# Substitutions in a minibinder against an ArsR family regulator

The target is an ArsR family transcriptional regulator from Thermococcus, or possibly one domain of it.

Target sequence: MKSIRVMKALEDGPKTIEEIAETTKLPKMEVRRYLLRFLEQGKIESYQKDGKLFWKIREKDEAEEEFKYI

Starting minibinder, 80 residues: MSLLEEEFSIAFEAAKNEKEQKEAAEKMIKKLAESVKKEGKISEADKRKLKTFLQVIFMLGGIDDAEAYDEAFEELLKSQ

Predicted starting complex, target first:
């Protein structure tokens, strides 16, 4: 399933949308849709590094109650 | 804020291609700017929510450049 491919790409570490699309062989449009859904589900978060926006899987221990966060 | 978030999600989910995703993001950025301009003062908690929402909009519009996002955020807050 395509959504699982996107999640697995992030399991290797934080990535930009370009890197996720390259790793998964998915169009960026589809990657953006899956990222929005994961973000709404509280499964991922974003941060800035070296002038780029990265996506990563949220650490479960720090946010025991935070599954509702975008 | 919550009404705008729902409006954006609906428009973005309806987009059929990258161009429509970008148009949904650009339209929402414009509406957000108008909303902030009308708001007198924004709490620090609301600024954090606004920053997060703006980041999501930029990313989904195909703008992955954090510098461009930071500039847009600062510009948006200058109306305060």

The target site has a helical part and a strand part. The helical part mixes the nonpolar Ile17, Met29, Leu35, Leu36 and Leu39 with the positively charged Arg32, Arg33 and Arg37. The strands supply Ser46, Gln48, Lys52, Leu53 and Trp55, with Gly51 in a loop.

Every structure and binding effect described here is computed rather than measured. Each candidate is made from, and compared with, the best design so far, called the reference. The first reference is the starting design, which cannot be placed on the target with confidence.

## Q21Y + A66H

Q21Y + A66H is predicted to be harmful. Gln21 in binder helix 2 becomes a bulky tyrosine, and Ala66 in helix 4 gains a polar ring. Neither candidate nor reference has a reliable bound structure, so contacts cannot explain the loss. Both substitutions are dropped.

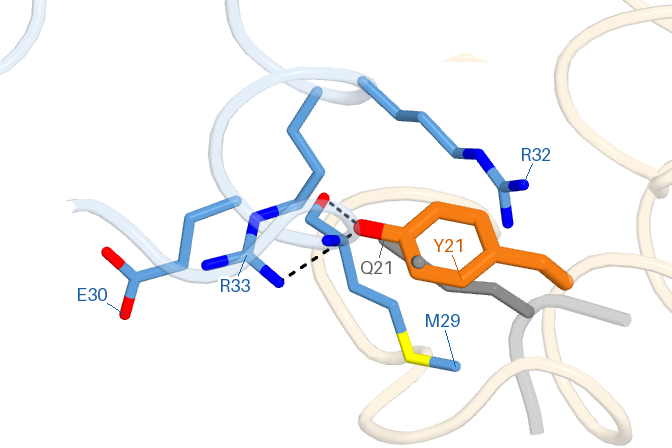
Q21Y, with the old side chain in gray, the new one in orange, and target Met29, Glu30, Arg32 and Arg33 in blue. Here and below, any dashes link polar atoms that lie close in one sampled model; only those that persist from model to model count as bonds in the text.

## A15S + A66M

With A15S + A66M, computed binding stays about the same. Serine adds a hydroxyl to a binder loop, while methionine adds a flexible nonpolar chain to helix 4. The binder's placement remains uncertain, with no sign that either group finds a partner, and the reference stands.

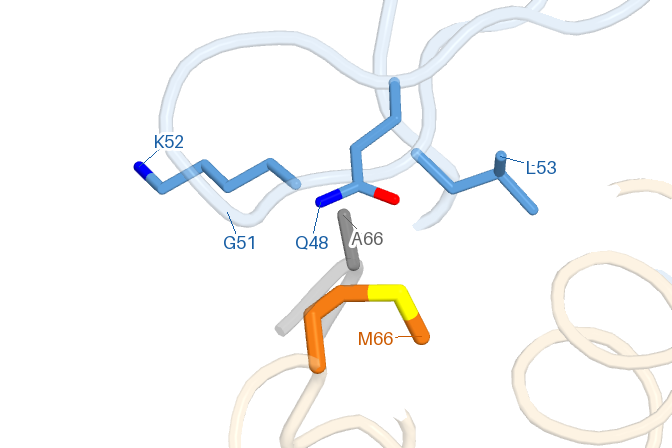
A66M with target Gln48, Gly51, Lys52 and Leu53.

## A15L + K16P

Predicted affinity decreases with A15L + K16P. In the same binder loop, leucine adds bulk, and proline removes a positive charge and restricts the backbone. The loop may accommodate this poorly, although there is no dependable interface in which to check the idea. The pair is discarded.

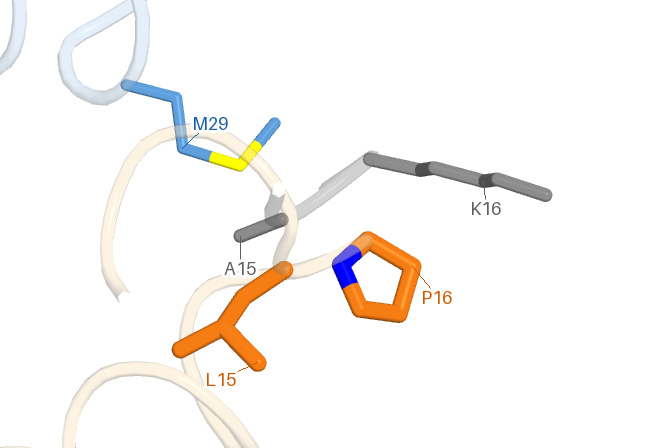
A15L + K16P with target Met29.

## Q21S + G62S

The Q21S + G62S candidate is predicted to bind worse. It shortens the polar side chain at binder position 21 and replaces Gly62, in the loop before helix 4. Glycine permits turns that serine adopts less easily, but with neither design reliably positioned, the cause remains open. The reference is unchanged.

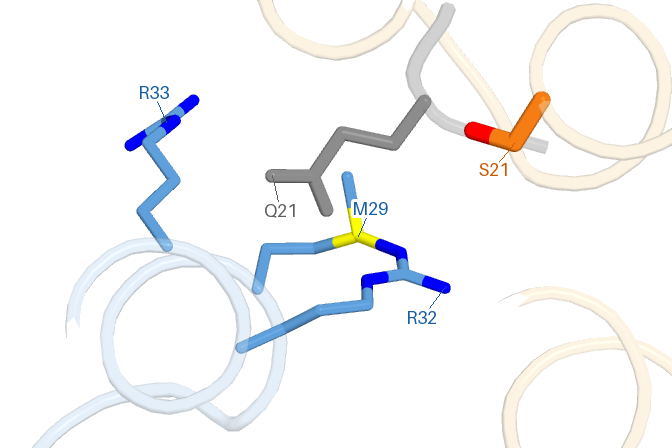
Q21S with target Met29, Arg32 and Arg33.

## E18K + Q55P

Computed binding goes down with E18K + Q55P. Lysine reverses a charge in binder helix 2, and proline removes a backbone hydrogen-bond donor from helix 3. Repulsion from the target's arginines and a distorted helix are both plausible, though no trustworthy contacts support either. Neither substitution is kept.

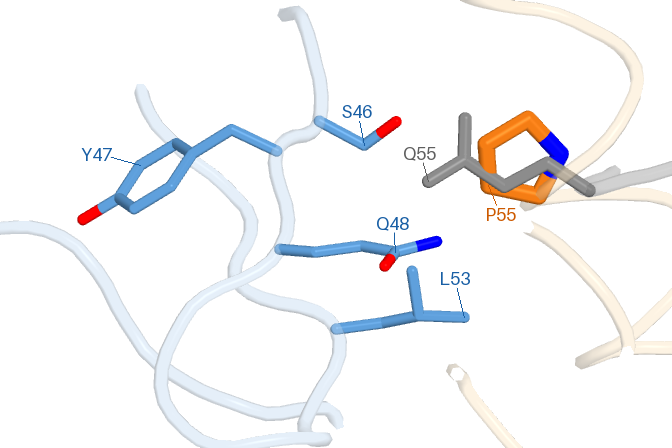
Q55P with target Ser46, Tyr47, Gln48 and Leu53.

## V56A + E67F

V56A + E67F is predicted to be tolerated, with essentially no change. Binder helix 3 loses some nonpolar bulk, and helix 4 trades an acid for an aromatic ring. Since neither design has a settled position on the target, this says little about what an interface would need here. The starting design remains the reference.

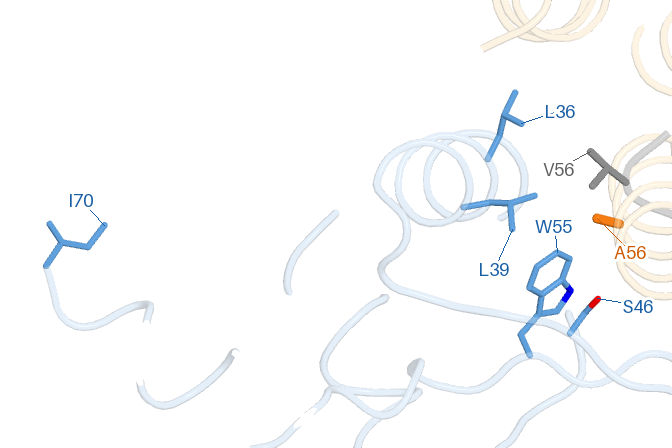
V56A with target Leu36, Leu39, Ser46, Trp55 and Ile70.

## Q55L + D65E

Predicted affinity increases greatly with Q55L + D65E. Where the reference had no credible placement, the candidate has a defined interface, with Leu55 of binder helix 3 resting against target Leu53. Glu65, a slightly longer acid in helix 4, makes no consistent contact with the target.

Leucine can cover a nonpolar neighbor without the cost of burying glutamine's polar amide. That makes Q55L the likelier contributor, although the pair does not separate the two effects. Both substitutions are carried forward in the new reference.

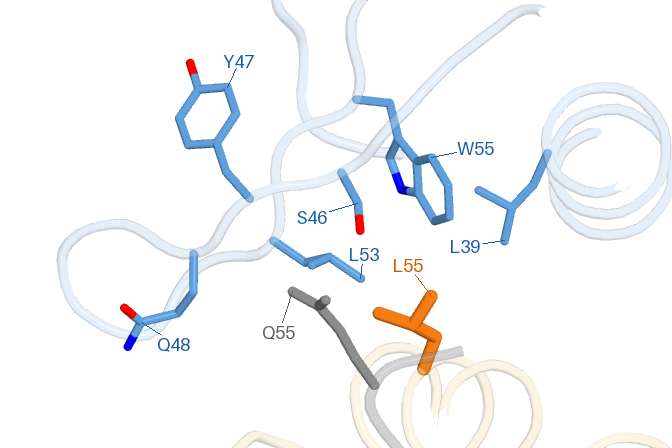
Q55L with target Leu39, Ser46, Tyr47, Gln48, Leu53 and Trp55.

## F12K + E18D

F12K + E18D is predicted to be severely damaging. In the reference, Phe12 of binder helix 1 lies against target Arg32, Arg33 and Leu36, while binder Glu18 both presses on Arg32 and forms a salt bridge with it. The candidate loses its defined placement.

Lysine puts a positive charge where an aromatic ring met two arginines, a plausible source of repulsion. Aspartate keeps its charge but has less reach, so it could also contribute. The pair is rejected.

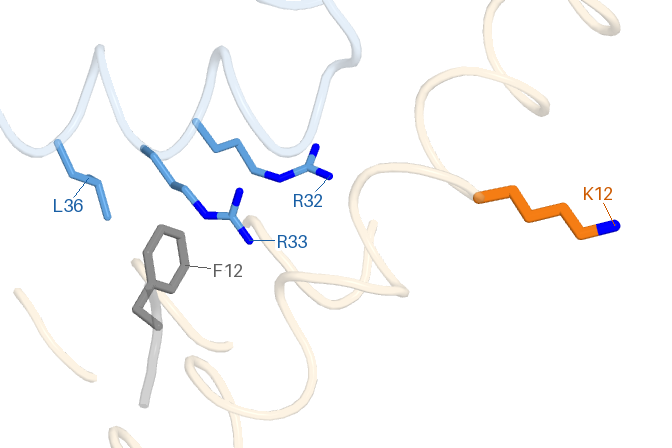
F12K laid onto the reference's pose, with target Arg32, Arg33 and Leu36.

## L55T + L60G

Computed binding goes down sharply with L55T + L60G. These leucines of binder helix 3 reach different parts of the site: Leu55 meets target Leu53, and Leu60 meets target Arg32. Their replacements leave no reliable complex. Threonine and glycine offer less nonpolar surface and favor helices less, so both packing and helix stability may suffer. The reference keeps its leucines.

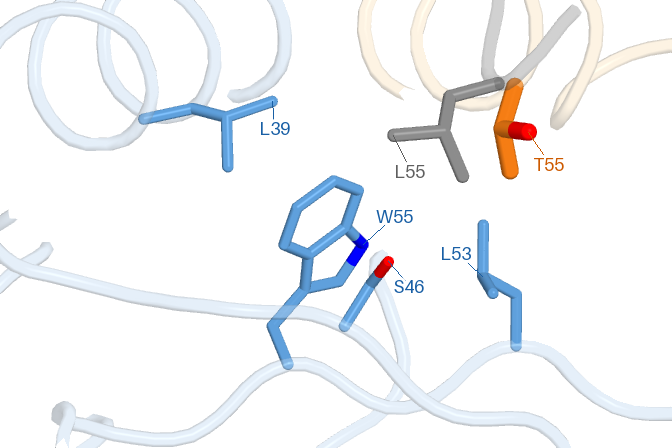
L55T with target Leu39, Ser46, Leu53 and Trp55.

## Q21N + F58M

The Q21N + F58M candidate is predicted to bind far worse. Binder Gln21 sits against target Met29 and forms hydrogen bonds to its backbone and to Arg32. Phe58, in binder helix 3, covers target Gln48, Gly51, Lys52 and Leu53.

The substitutions look conservative, yet the binder's position becomes uncertain. Asparagine may be too short for the same hydrogen bonds, and methionine lacks the ring's broad, flat face. Either could account for the loss, and neither is kept.

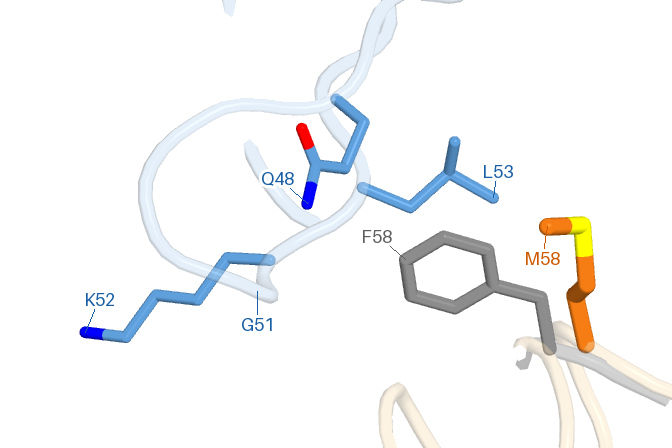
F58M laid onto the reference's pose, with target Gln48, Gly51, Lys52 and Leu53.

## L55Q + F58E

With L55Q + F58E, predicted affinity decreases greatly. Binder Leu55 and Phe58 share target Leu53 as a packing partner. Restoring glutamine and introducing glutamate makes this nonpolar patch polar and charged, probably too costly to bury even with target Lys52 nearby. No convincing bound arrangement remains, and the reference stands.

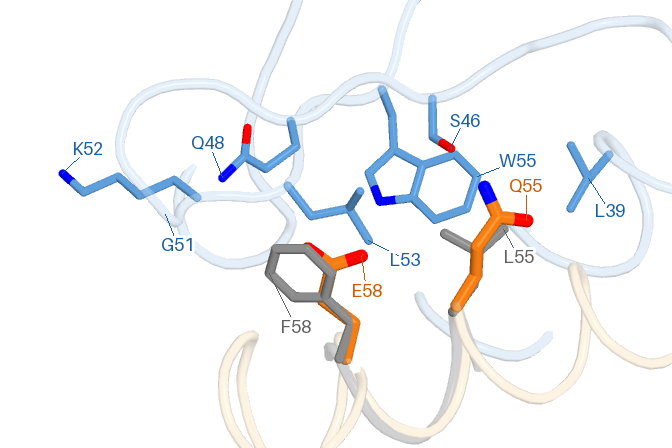
L55Q + F58E laid onto the reference's pose, with target residues including Gln48, Lys52, Leu53 and Trp55.

## A15F + N17R

A15F + N17R is predicted to be very harmful. In the reference loop, the backbone of binder Ala15 forms a hydrogen bond with target Arg33, and Asn17 only grazes target Met29. The candidate cannot be placed reliably. A large ring may displace the loop backbone, while the added arginine may be repelled by the basic target helix. Both are dropped.

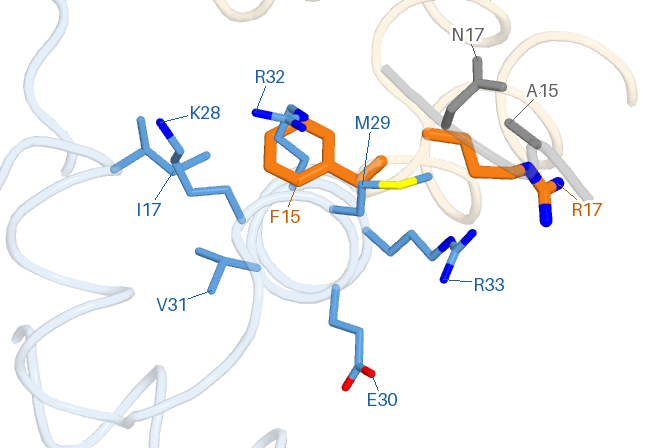
A15F + N17R laid onto the reference's pose, with target residues including Lys28, Met29, Arg32 and Arg33.

## F12K + F58Y

Computed binding falls steeply with F12K + F58Y. The binder again loses the ring that meets target Arg32, Arg33 and Leu36, while the ring over target Gly51 and Leu53 gains a hydroxyl. The modelled interface is no longer dependable. A second large loss involving F12K casts suspicion on the lysine, but leaves the effect of tyrosine unknown. The reference is retained.

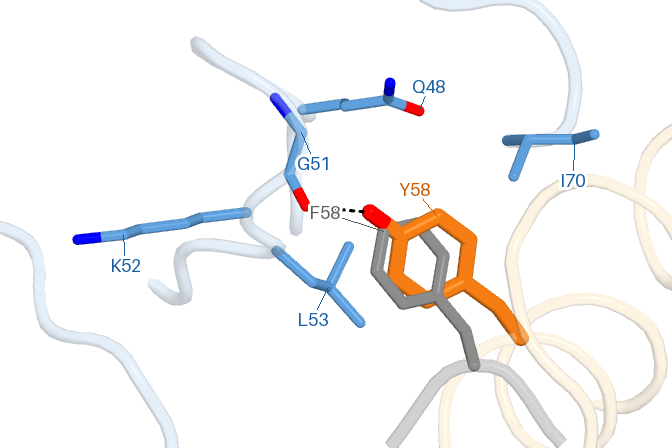
F58Y with target Gln48, Gly51, Lys52, Leu53 and Ile70.

## Q21W + T52Y

The candidate carrying Q21W + T52Y is predicted to bind much worse. Tryptophan removes the binder amide that bonds to target Met29 and Arg32. Tyrosine replaces Thr52 of binder helix 3, which only brushes target Leu36 and Leu39. Lost hydrogen bonds or crowding by either ring could explain why the binder no longer settles on the site. The pair is discarded.

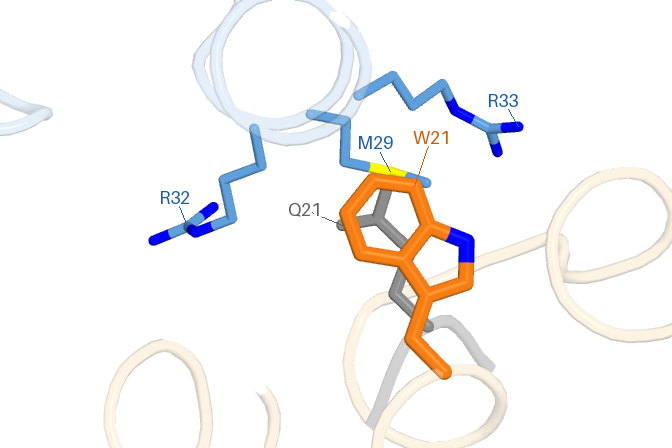
Q21W with target Met29, Arg32 and Arg33.

## Q21M + L60S

Q21M + L60S is predicted to be strongly damaging. Methionine is close to glutamine in size but cannot reproduce its hydrogen bonds to target Met29 and Arg32. Serine removes most of the surface that binder Leu60 lays against that same arginine. The candidate has no clear placement, perhaps because Arg32 loses polar and nonpolar partners together, and it is set aside.

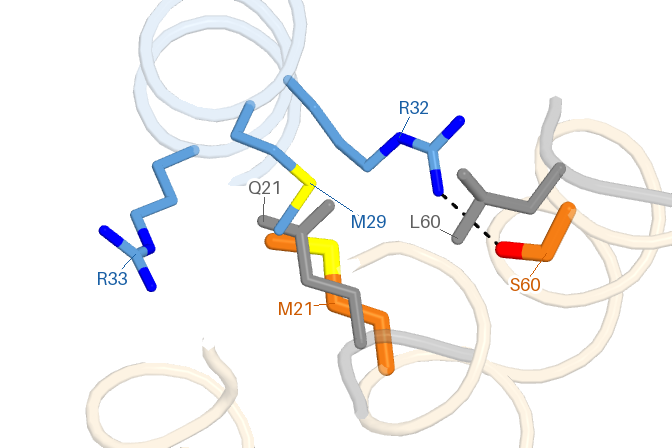
Q21M + L60S with target Met29, Arg32 and Arg33.

## E18D + I63V

E18D + I63V is predicted to be advantageous. Binder Asp18 keeps the salt bridge to target Arg32 but gives up the packing that glutamate made there. In binder helix 4, Ile63 touched target Gln48 and Gly51, whereas Val63 touches only Gly51.

The contacts do not explain the gain, though shorter side chains might fit with less strain. Neither substitution can be credited alone, and both enter the new reference. The result also suggests that F12K was the main liability in F12K + E18D.

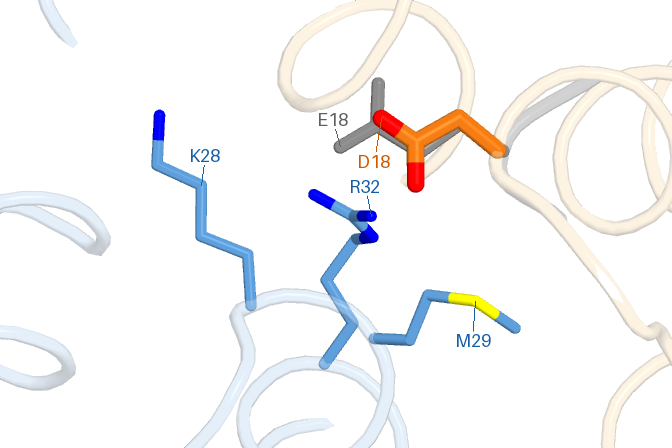
E18D with target Lys28, Met29 and Arg32.

## L60G + E67T

Predicted affinity decreases sharply with L60G + E67T. Glycine removes the binder side chain that leans on target Arg32, and threonine replaces Glu67, which has only a glancing contact with target Gln48. The complex becomes uncertain. Every candidate lacking Leu60 shows a large predicted loss, suggesting that its packing matters, though each carries another substitution. The reference is unchanged.

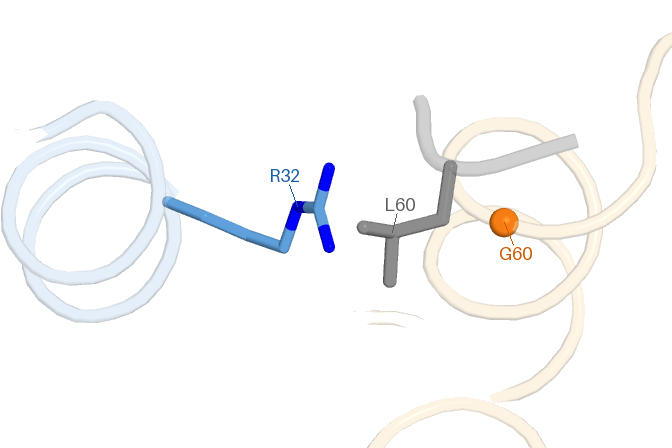
L60G with target Arg32.

## M1Q + E67K

With M1Q + E67K, computed binding goes down greatly. Met1, at the binder's amino terminus, has no lasting target contact, and Glu67 scarcely reaches target Gln48, so direct contacts do not explain why the candidate loses its placement. Reversing a charge may be unfavorable near this basic site, but an effect of M1Q cannot be excluded. Neither is kept.

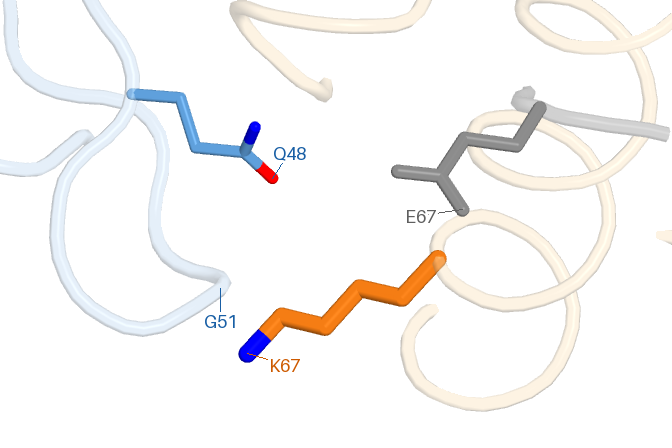
E67K laid onto the reference's pose, with target Gln48 and Gly51.

## The design with E18D + Q55L + I63V + D65E

The best design overall combines Q55L + D65E with E18D + I63V. It is predicted to bind far better than the starting design, and its interface is modelled with confidence.

Final sequence: MSLLEEEFSIAFEAAKNDKEQKEAAEKMIKKLAESVKKEGKISEADKRKLKTFLLVIFMLGGVDEAEAYDEAFEELLKSQ

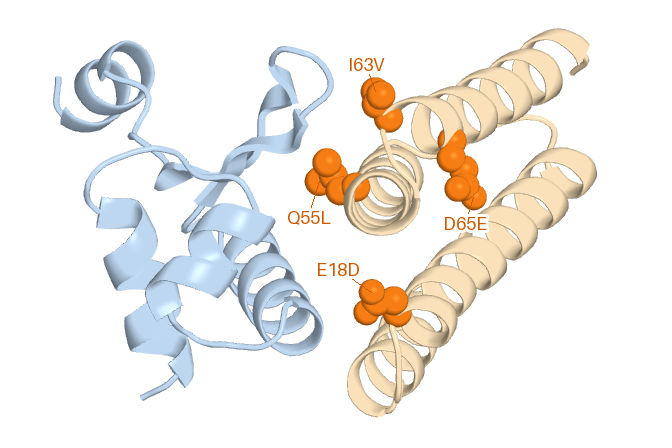
The final complex, with the target in pale blue, the binder in pale orange, and side chains that differ from the start as orange spheres.

## What this target wants from a binder

On the target's strands, the predictions favor nonpolar packing from binder helix 3: a leucine at position 55 against target Leu53, and a phenylalanine at 58 across target Gln48, Gly51, Lys52 and Leu53. The compact binder Val63 also meets Gly51, while binder Met59, never varied, links the two parts of the site by touching target Trp55 and Arg32.

Around target Arg32, the predictions favor a mixture of chemistries. The binder supplies an aromatic ring at 12, a leucine at 60, an acid at 18 (aspartate in the best design), and a glutamine at 21, which also bonds to the backbone of target Met29. Binder Phe8 and Val56 join Phe12 against target Leu36. Binder Glu13 and the small Ala15 offer backbone hydrogen bonds to target Arg33, and Glu13 forms a salt bridge with target Arg37.

The predictions disfavor candidates that add positive charge near the site, put small or polar residues at binder positions 55, 58 or 60, replace Gln21, or add a bulky side chain at 15. Because the substitutions come in pairs, these preferences are inferences, best supported where a repeated outcome agrees with a modelled contact.